The binder covered a largely nonpolar surface of its target, made up of an N-terminal loop, a short helix and neighbouring strands, with charged residues among them. The target was an AMIN-like domain-containing protein from a Gemmatimonadota bacterium, possibly represented here by a single domain.

Target sequence: MTEVDYGEFDPSEVALSMPWTRNTISRDPDPEDAPARLTDVSTSRSRGYDRVVFSFSPELPGYRFTQTAESGGGCDGTEPLSDAPGHVVVEFTRAVSNEGGSPLVGDRNRSTDFPALADAVQACDQDDTVRWLLGTSGVVDYRILEIMGEPRLVVDLRHP

Starting minibinder, 64 residues: MKNKDYGVIYIKIDPKGEFRAPANVSMTKEQLEKIFDILLKHFKDDPEAIEKLKKLKEKYLKLI

The two are predicted to dock like this:
Amino acid sequence: MTEVDYGEFDPSEVALSMPWTRNTISRDPDPEDAPARLTDVSTSRSRGYDRVVFSFSPELPGYRFTQTAESGGGCDGTEPLSDAPGHVVVEFTRAVSNEGGSPLVGDRNRSTDFPALADAVQACDQDDTVRWLLGTSGVVDYRILEIMGEPRLVVDLRHP
Amino acid sequence: MKNKDYGVIYIKIDPKGEFRAPANVSMTKEQLEKIFDILLKHFKDDPEAIEKLKKLKEKYLKLI
């Protein structure tokens, strides 16, 4: 299991040095790439922040992170999907999270008892767009890091 | 680069060490130095990686 030194390096530690923000963060997708597959979403609590990791294959998609009070609904956008007082809405563009209609992520609606993250819900997986709602305990700072070797977006939500 | 994906920091050490800061996020010299401290400590026994990292650090500190 243990091999060369750089094989043990996990770039997610670098996320600790990323600046906190409440502003929109976005990146357009590469138009030449096939849609990226969102294959896993993990949540965890750490000292000072909660972490959400979105895992993709074979590369990262485009994305837009937006801080809002309202959750919004599913693909049709009619009913709120989260009762949290704040939300970081994550929209992945040129992305899919299903294979033949079968979801790739198993736990697509989870309630957490974390200081910043109250819930995490997949709101939509349609038209090469995947949207997730990160329900938060109010307006929170967040930071992100892109990892390309094992493609992931690391998202930290600052504890209030 | 094929698109205008100009994050402040884009580092590829191979192959699991590739990461990038988002394009529209500003970083301070202190934040940048902490990133390189993490990397230099991890690769301390790899002289070729250390050389690449020191050159990248100089490059990025001049850009901010």

All structures and binding outcomes here are predictions, with no measurements behind them.

At the start, the binder's second strand formed backbone hydrogen bonds with target Glu146 and Met148. The following loop lay over target Pro19 and Ile25, and the binder's first helix ran along target Phe9, Glu13, Val14 and Ser17.

In trial 1, changing binder glutamate 18 to phenylalanine and asparagine 24 to serine was expected to reduce affinity. Glu18 had rested against target Met148 and shared a backbone hydrogen bond with it, while Asn24 had only grazed target Thr24, Ile25 and Ser26. The variant could not be placed reliably, and neither change could be singled out.

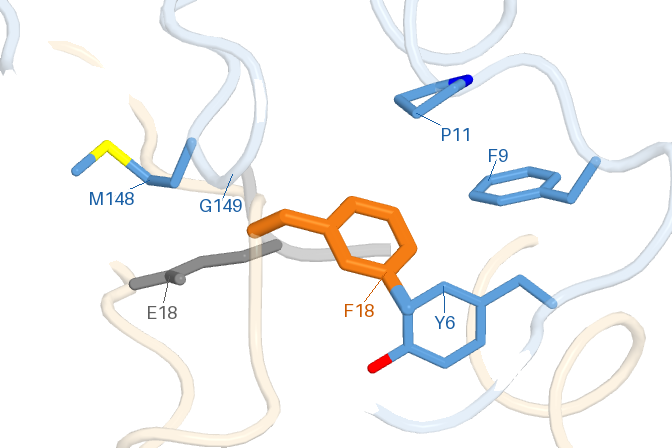
Glutamate 18 to phenylalanine near target Tyr6, Phe9 and Met148, with the old side chain gray, the new one orange and target residues blue. Each close-up shows one of several predicted models, with close polar atoms joined by dashes; a bond that most other predictions lack is treated as absent in the text.

Trial 2 changed asparagine 24 to aspartate, and affinity was expected to stay about the same. Aspartate touched target Ile25 and hydrogen-bonded to the backbone of target Ser26. These closer contacts brought no evident benefit, so the starting design remained the running best.

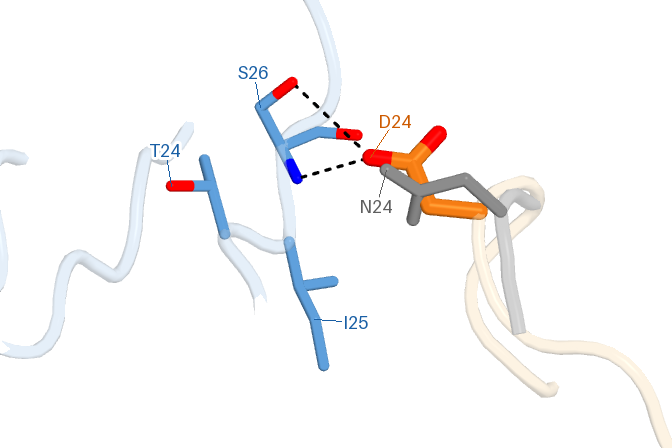
Asparagine 24 to aspartate, beside target Thr24, Ile25 and Ser26.

Lysine 34 to arginine, in trial 3, left predicted affinity essentially unchanged. Both long, positive side chains merely brushed target Ser17 from the binder's first helix, and the change was not kept.

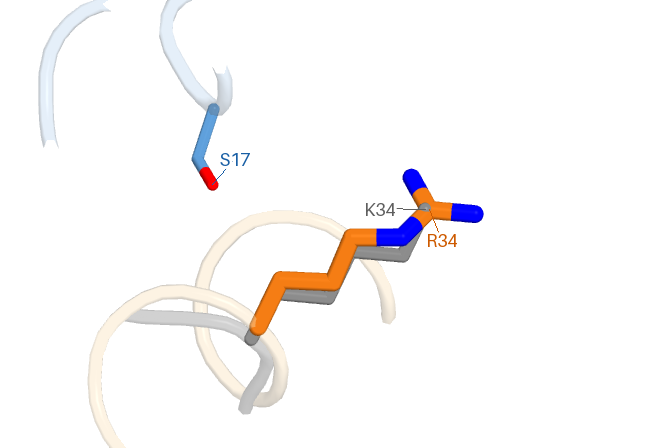
Lysine 34 to arginine, with target Ser17.

Trial 4, lysine 2 to arginine, was expected to reduce affinity. Lys2, in the binder's opening loop, had made no stable contact with the target, yet the variant lacked a dependable binding pose. The contacts did not explain this result.

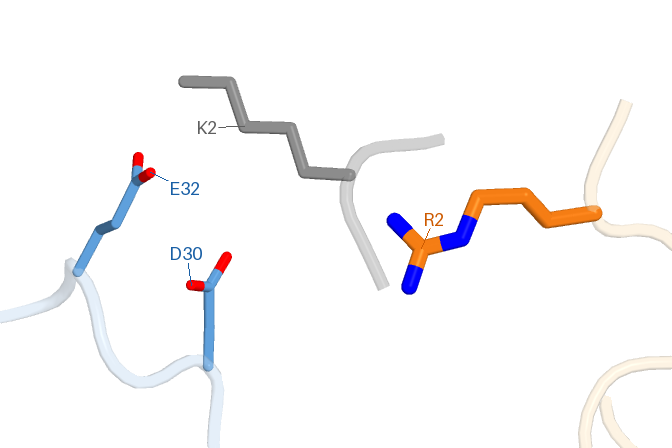
Lysine 2 to arginine, overlaid on the earlier pose near target Asp30 and Glu32.

Trial 5 combined glutamine 31 to tyrosine with phenylalanine 43 to tyrosine, a pair expected to reduce affinity. From opposite ends of the first helix, Gln31 had met target Pro19 and Phe43 had met target Tyr6 and Phe9. The new complex was uncertain. Either extra bulk at position 31 or a hydroxyl in the aromatic cluster might have been unfavorable.

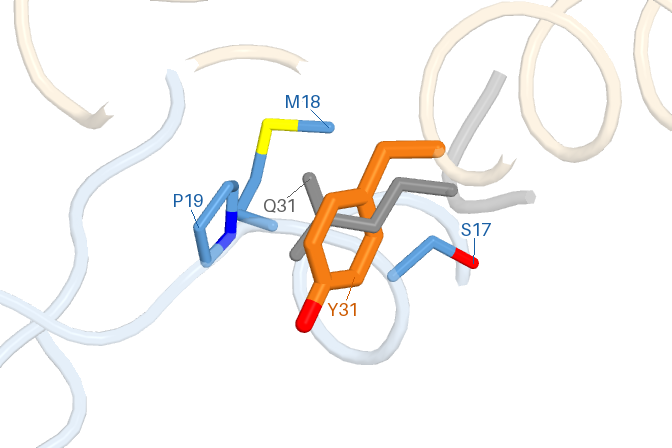
Glutamine 31 to tyrosine, with target Ser17, Met18 and Pro19.

For trial 6, phenylalanine 19 to tyrosine and serine 26 to asparagine, the expectation was reduced affinity. Phe19 had reached from the second strand into a hydrophobic patch of target Pro11, Val14, Leu145 and Ile147, whereas Ser26 had skimmed target Pro19. No reliable pose emerged. Burying a hydroxyl without a partner is costly and offered one explanation, although the changes were not separated.

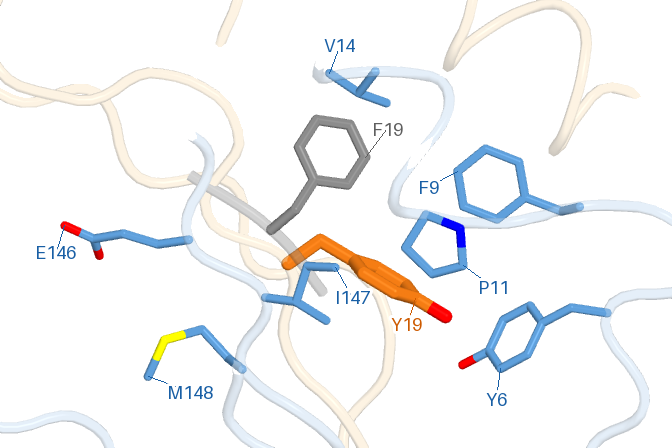
Phenylalanine 19 to tyrosine, among target Pro11, Val14 and Ile147.

Trial 7 changed phenylalanine 19 to asparagine and arginine 20 to glutamine, and was expected to reduce affinity. Next to the hydrophobic contacts of Phe19, Arg20 had formed a salt bridge and a backbone hydrogen bond with target Glu146. The variant's placement was doubtful, plausibly because it had given up a nonpolar anchor and a charge together.

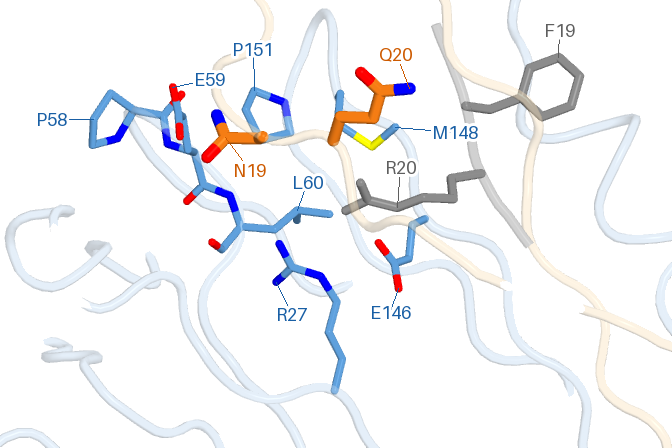
Phenylalanine 19 to asparagine and arginine 20 to glutamine, overlaid on the earlier pose with target Arg27, Glu146 and Met148.

In trial 8, lysine 34 to methionine and leucine 39 to glutamate were together expected to reduce affinity. Lys34 had hardly reached target Ser17, but Leu39 had lain against target Phe9. A carboxylate would probably suit that ring poorly, though with two changes and no trustworthy pose the cause stayed open.

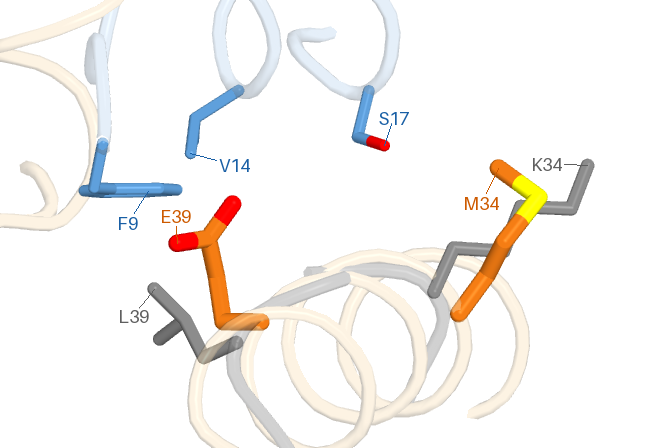
Lysine 34 to methionine and leucine 39 to glutamate, overlaid on the earlier pose with target Phe9, Val14 and Ser17.

Trial 9 changed proline 15 to glycine and glycine 17 to valine, and was expected to enhance affinity greatly. Gly17 had scarcely met target Phe9, whereas Val17 packed against target Phe9 and Pro11. Position 15 lost a faint contact with target Gly149. Valine suits a strand and adds nonpolar surface, and glycine may have relaxed the preceding loop, so either could have contributed. This variant became the running best.

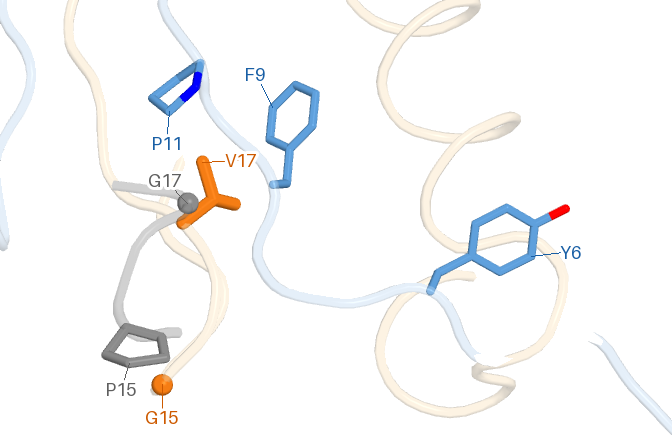
Proline 15 to glycine and glycine 17 to valine, with target Tyr6, Phe9 and Pro11.

Alanine 23 to proline, in trial 10, was expected to enhance affinity. Alanine had made no lasting contact, but proline rested on target Arg27. Elsewhere, binder Asp45 gained a backbone hydrogen bond to target Tyr6, and binder Asn24 lost a hydrogen bond to the backbone of target Ser26. The ring may have helped by adding contact and stiffening the loop. It was carried forward.

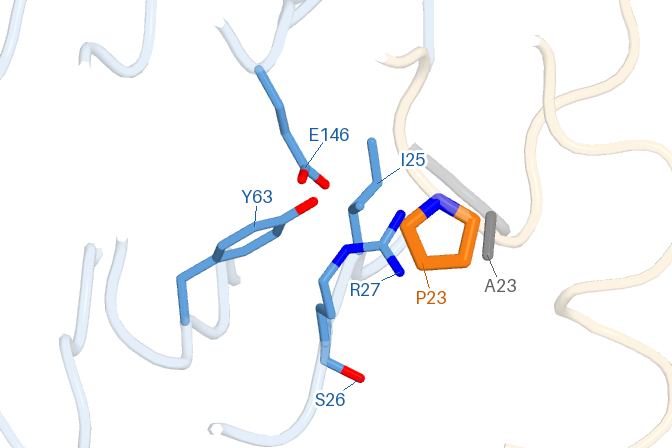
Alanine 23 to proline, near target Ile25, Arg27 and Tyr63.

Trial 11, isoleucine 38 to leucine, was expected to leave affinity much as it was. Both isomers contacted target Phe9 and Glu13, suggesting that this helix position accepted either shape. Contacts from binder Ile35, Phe43 and Asp45 to target Met18, Phe9 and Tyr6, respectively, disappeared at no clear cost. Isoleucine was retained.

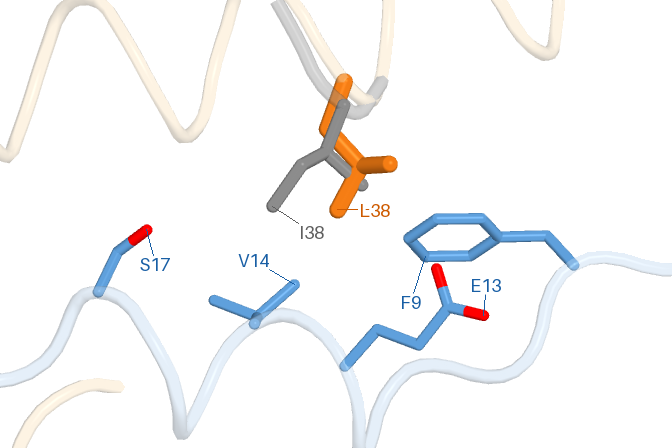
Isoleucine 38 to leucine, with target Phe9, Glu13 and Val14.

In trial 12, arginine 20 to leucine was expected to reduce affinity sharply. Despite lying near the like charge of target Arg27, Arg20 had packed against that residue and target Glu146 and Met148. The leucine variant had no convincing pose. This single change suggested that the salt bridge to target Glu146, or arginine's long reach, outweighed any repulsion.

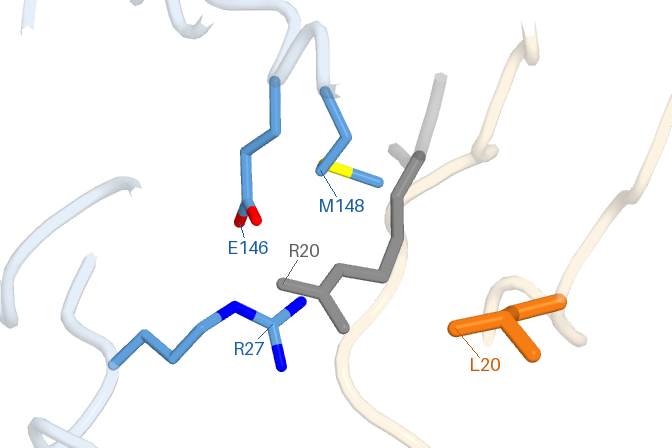
Arginine 20 to leucine, overlaid on the earlier pose with target Arg27, Glu146 and Met148.

Trial 13 paired leucine 32 to isoleucine with lysine 34 to arginine, with no appreciable shift in expected affinity. Neither residue at position 32 steadily engaged the target. Arg34 made fuller contact with target Ser17, while binder Asp45 lost its bond to target Tyr6. Neither change was kept.

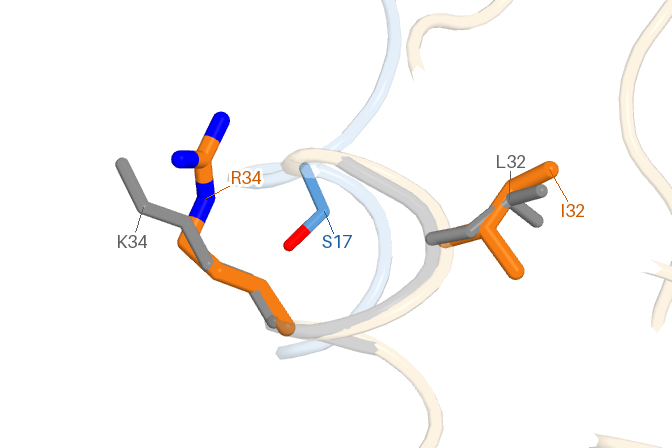
Leucine 32 to isoleucine and lysine 34 to arginine, with target Ser17.

Phenylalanine 19 to leucine and asparagine 24 to aspartate, in trial 14, were expected to enhance affinity. Leu19 held on to target Val14 and Ile147 but not Pro11 or Leu145, and Asp24 lost a marginal contact with target Ser26. Binder Val17 moved from target Phe9 and Pro11 to Tyr6, and the backbones of binder Gly15 and Glu18 gained hydrogen bonds to target Asp5 and Tyr6, respectively. Binder Ile35 parted from target Met18. The smaller leucine may have let the target's N-terminal loop settle along the strand, since Asp24 alone had been neutral, though in an earlier design. Both changes entered the running best.

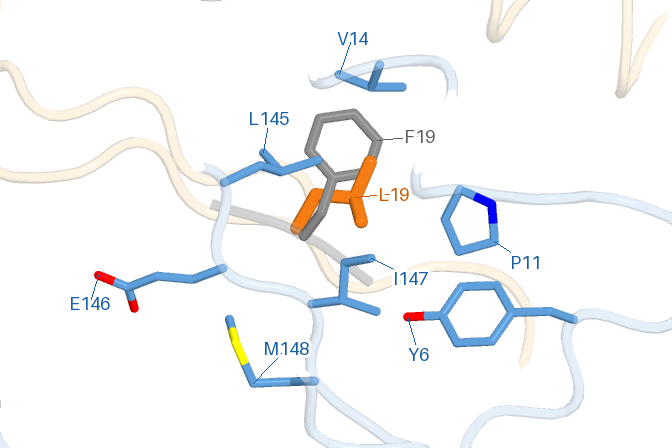
Phenylalanine 19 to leucine, among target Tyr6, Val14 and Ile147.

Trial 15 changed tyrosine 10 to alanine and valine 17 to isoleucine, and a large reduction in affinity was expected. Alanine lost the contact that Tyr10 had made from the first strand to target Met148. Ile17 met target Phe9 in place of Tyr6, which now touched binder Phe43, and the bonds from binder Gly15 and Glu18 to the target's N-terminal loop vanished. Either the missing ring or the larger branched side chain could have been responsible.

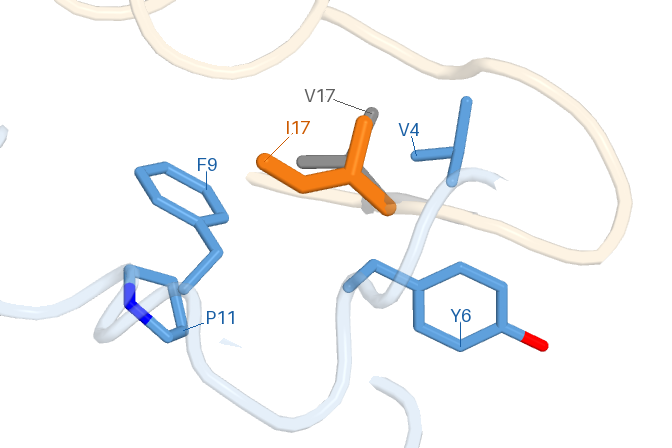
Valine 17 to isoleucine, with target Val4, Tyr6 and Phe9.

In trial 16, leucine 19 to lysine and histidine 42 to leucine were expected to reduce affinity substantially. Leu19 had contacted target Val14 and Ile147, and His42 had leaned on target Phe9. The variant could not be positioned with confidence. A charge in the hydrophobic patch was a plausible cause, consistent with the other polar replacements at position 19, but each of these had come with a second change.

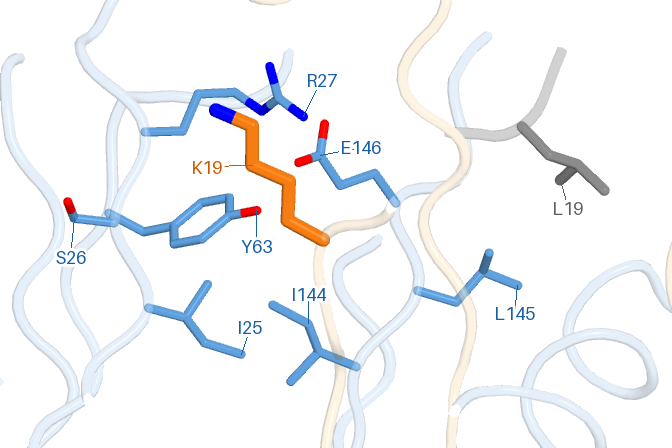
Leucine 19 to lysine, overlaid on the earlier pose with target Ile144, Leu145 and Glu146.

Trial 17, tyrosine 10 to proline, was expected to reduce affinity greatly. The contact with target Met148 was lost, as were those from binder Gly15, Pro22 and Ile38 to target Asp5, Ile25 and Phe9, respectively. As with alanine, removing the aromatic ring probably mattered. Proline, which lacks a backbone amide hydrogen, may also have distorted the strand.

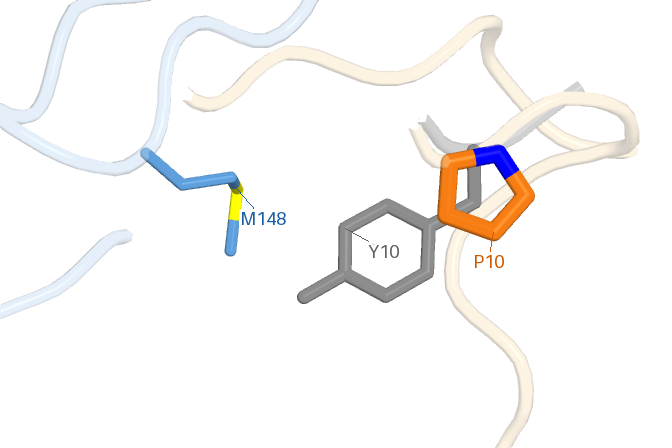
Tyrosine 10 to proline, with target Met148.

The best design overall came from trial 14 and was predicted to bind far better than the start. It carried proline 15 to glycine, glycine 17 to valine, phenylalanine 19 to leucine, alanine 23 to proline and asparagine 24 to aspartate.

Final sequence: MKNKDYGVIYIKIDGKVELRAPPDVSMTKEQLEKIFDILLKHFKDDPEAIEKLKKLKEKYLKLI

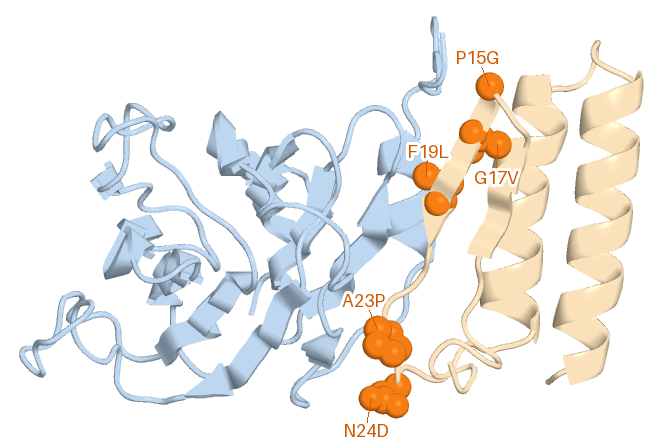
The final complex, with the target pale blue, the binder pale orange and side chains differing from the start as orange spheres.

Overall, the predictions favored a binder strand and adjoining loop whose backbone bonded to target Glu146 and Met148 as well as Asp5 and Tyr6. They favored arginine at binder position 20 for target Glu146, a nonpolar residue such as leucine at 19 for target Val14 and Ile147, and tyrosine at 10 for target Met148. Glycine at 15 with valine at 17 was preferred, as was proline at 23 against target Arg27. Binder Ile35, Ile38, Leu39 and His42 covered the target's short helix and Phe9, with leucine tolerated at 38, while conservative changes at 32 and 34 offered nothing. The predictions argued most directly against replacing binder Tyr10 or Arg20 and, for unclear reasons, against arginine at 2. On the weaker evidence of paired changes, they also disfavored polar or charged side chains at 19 and 39.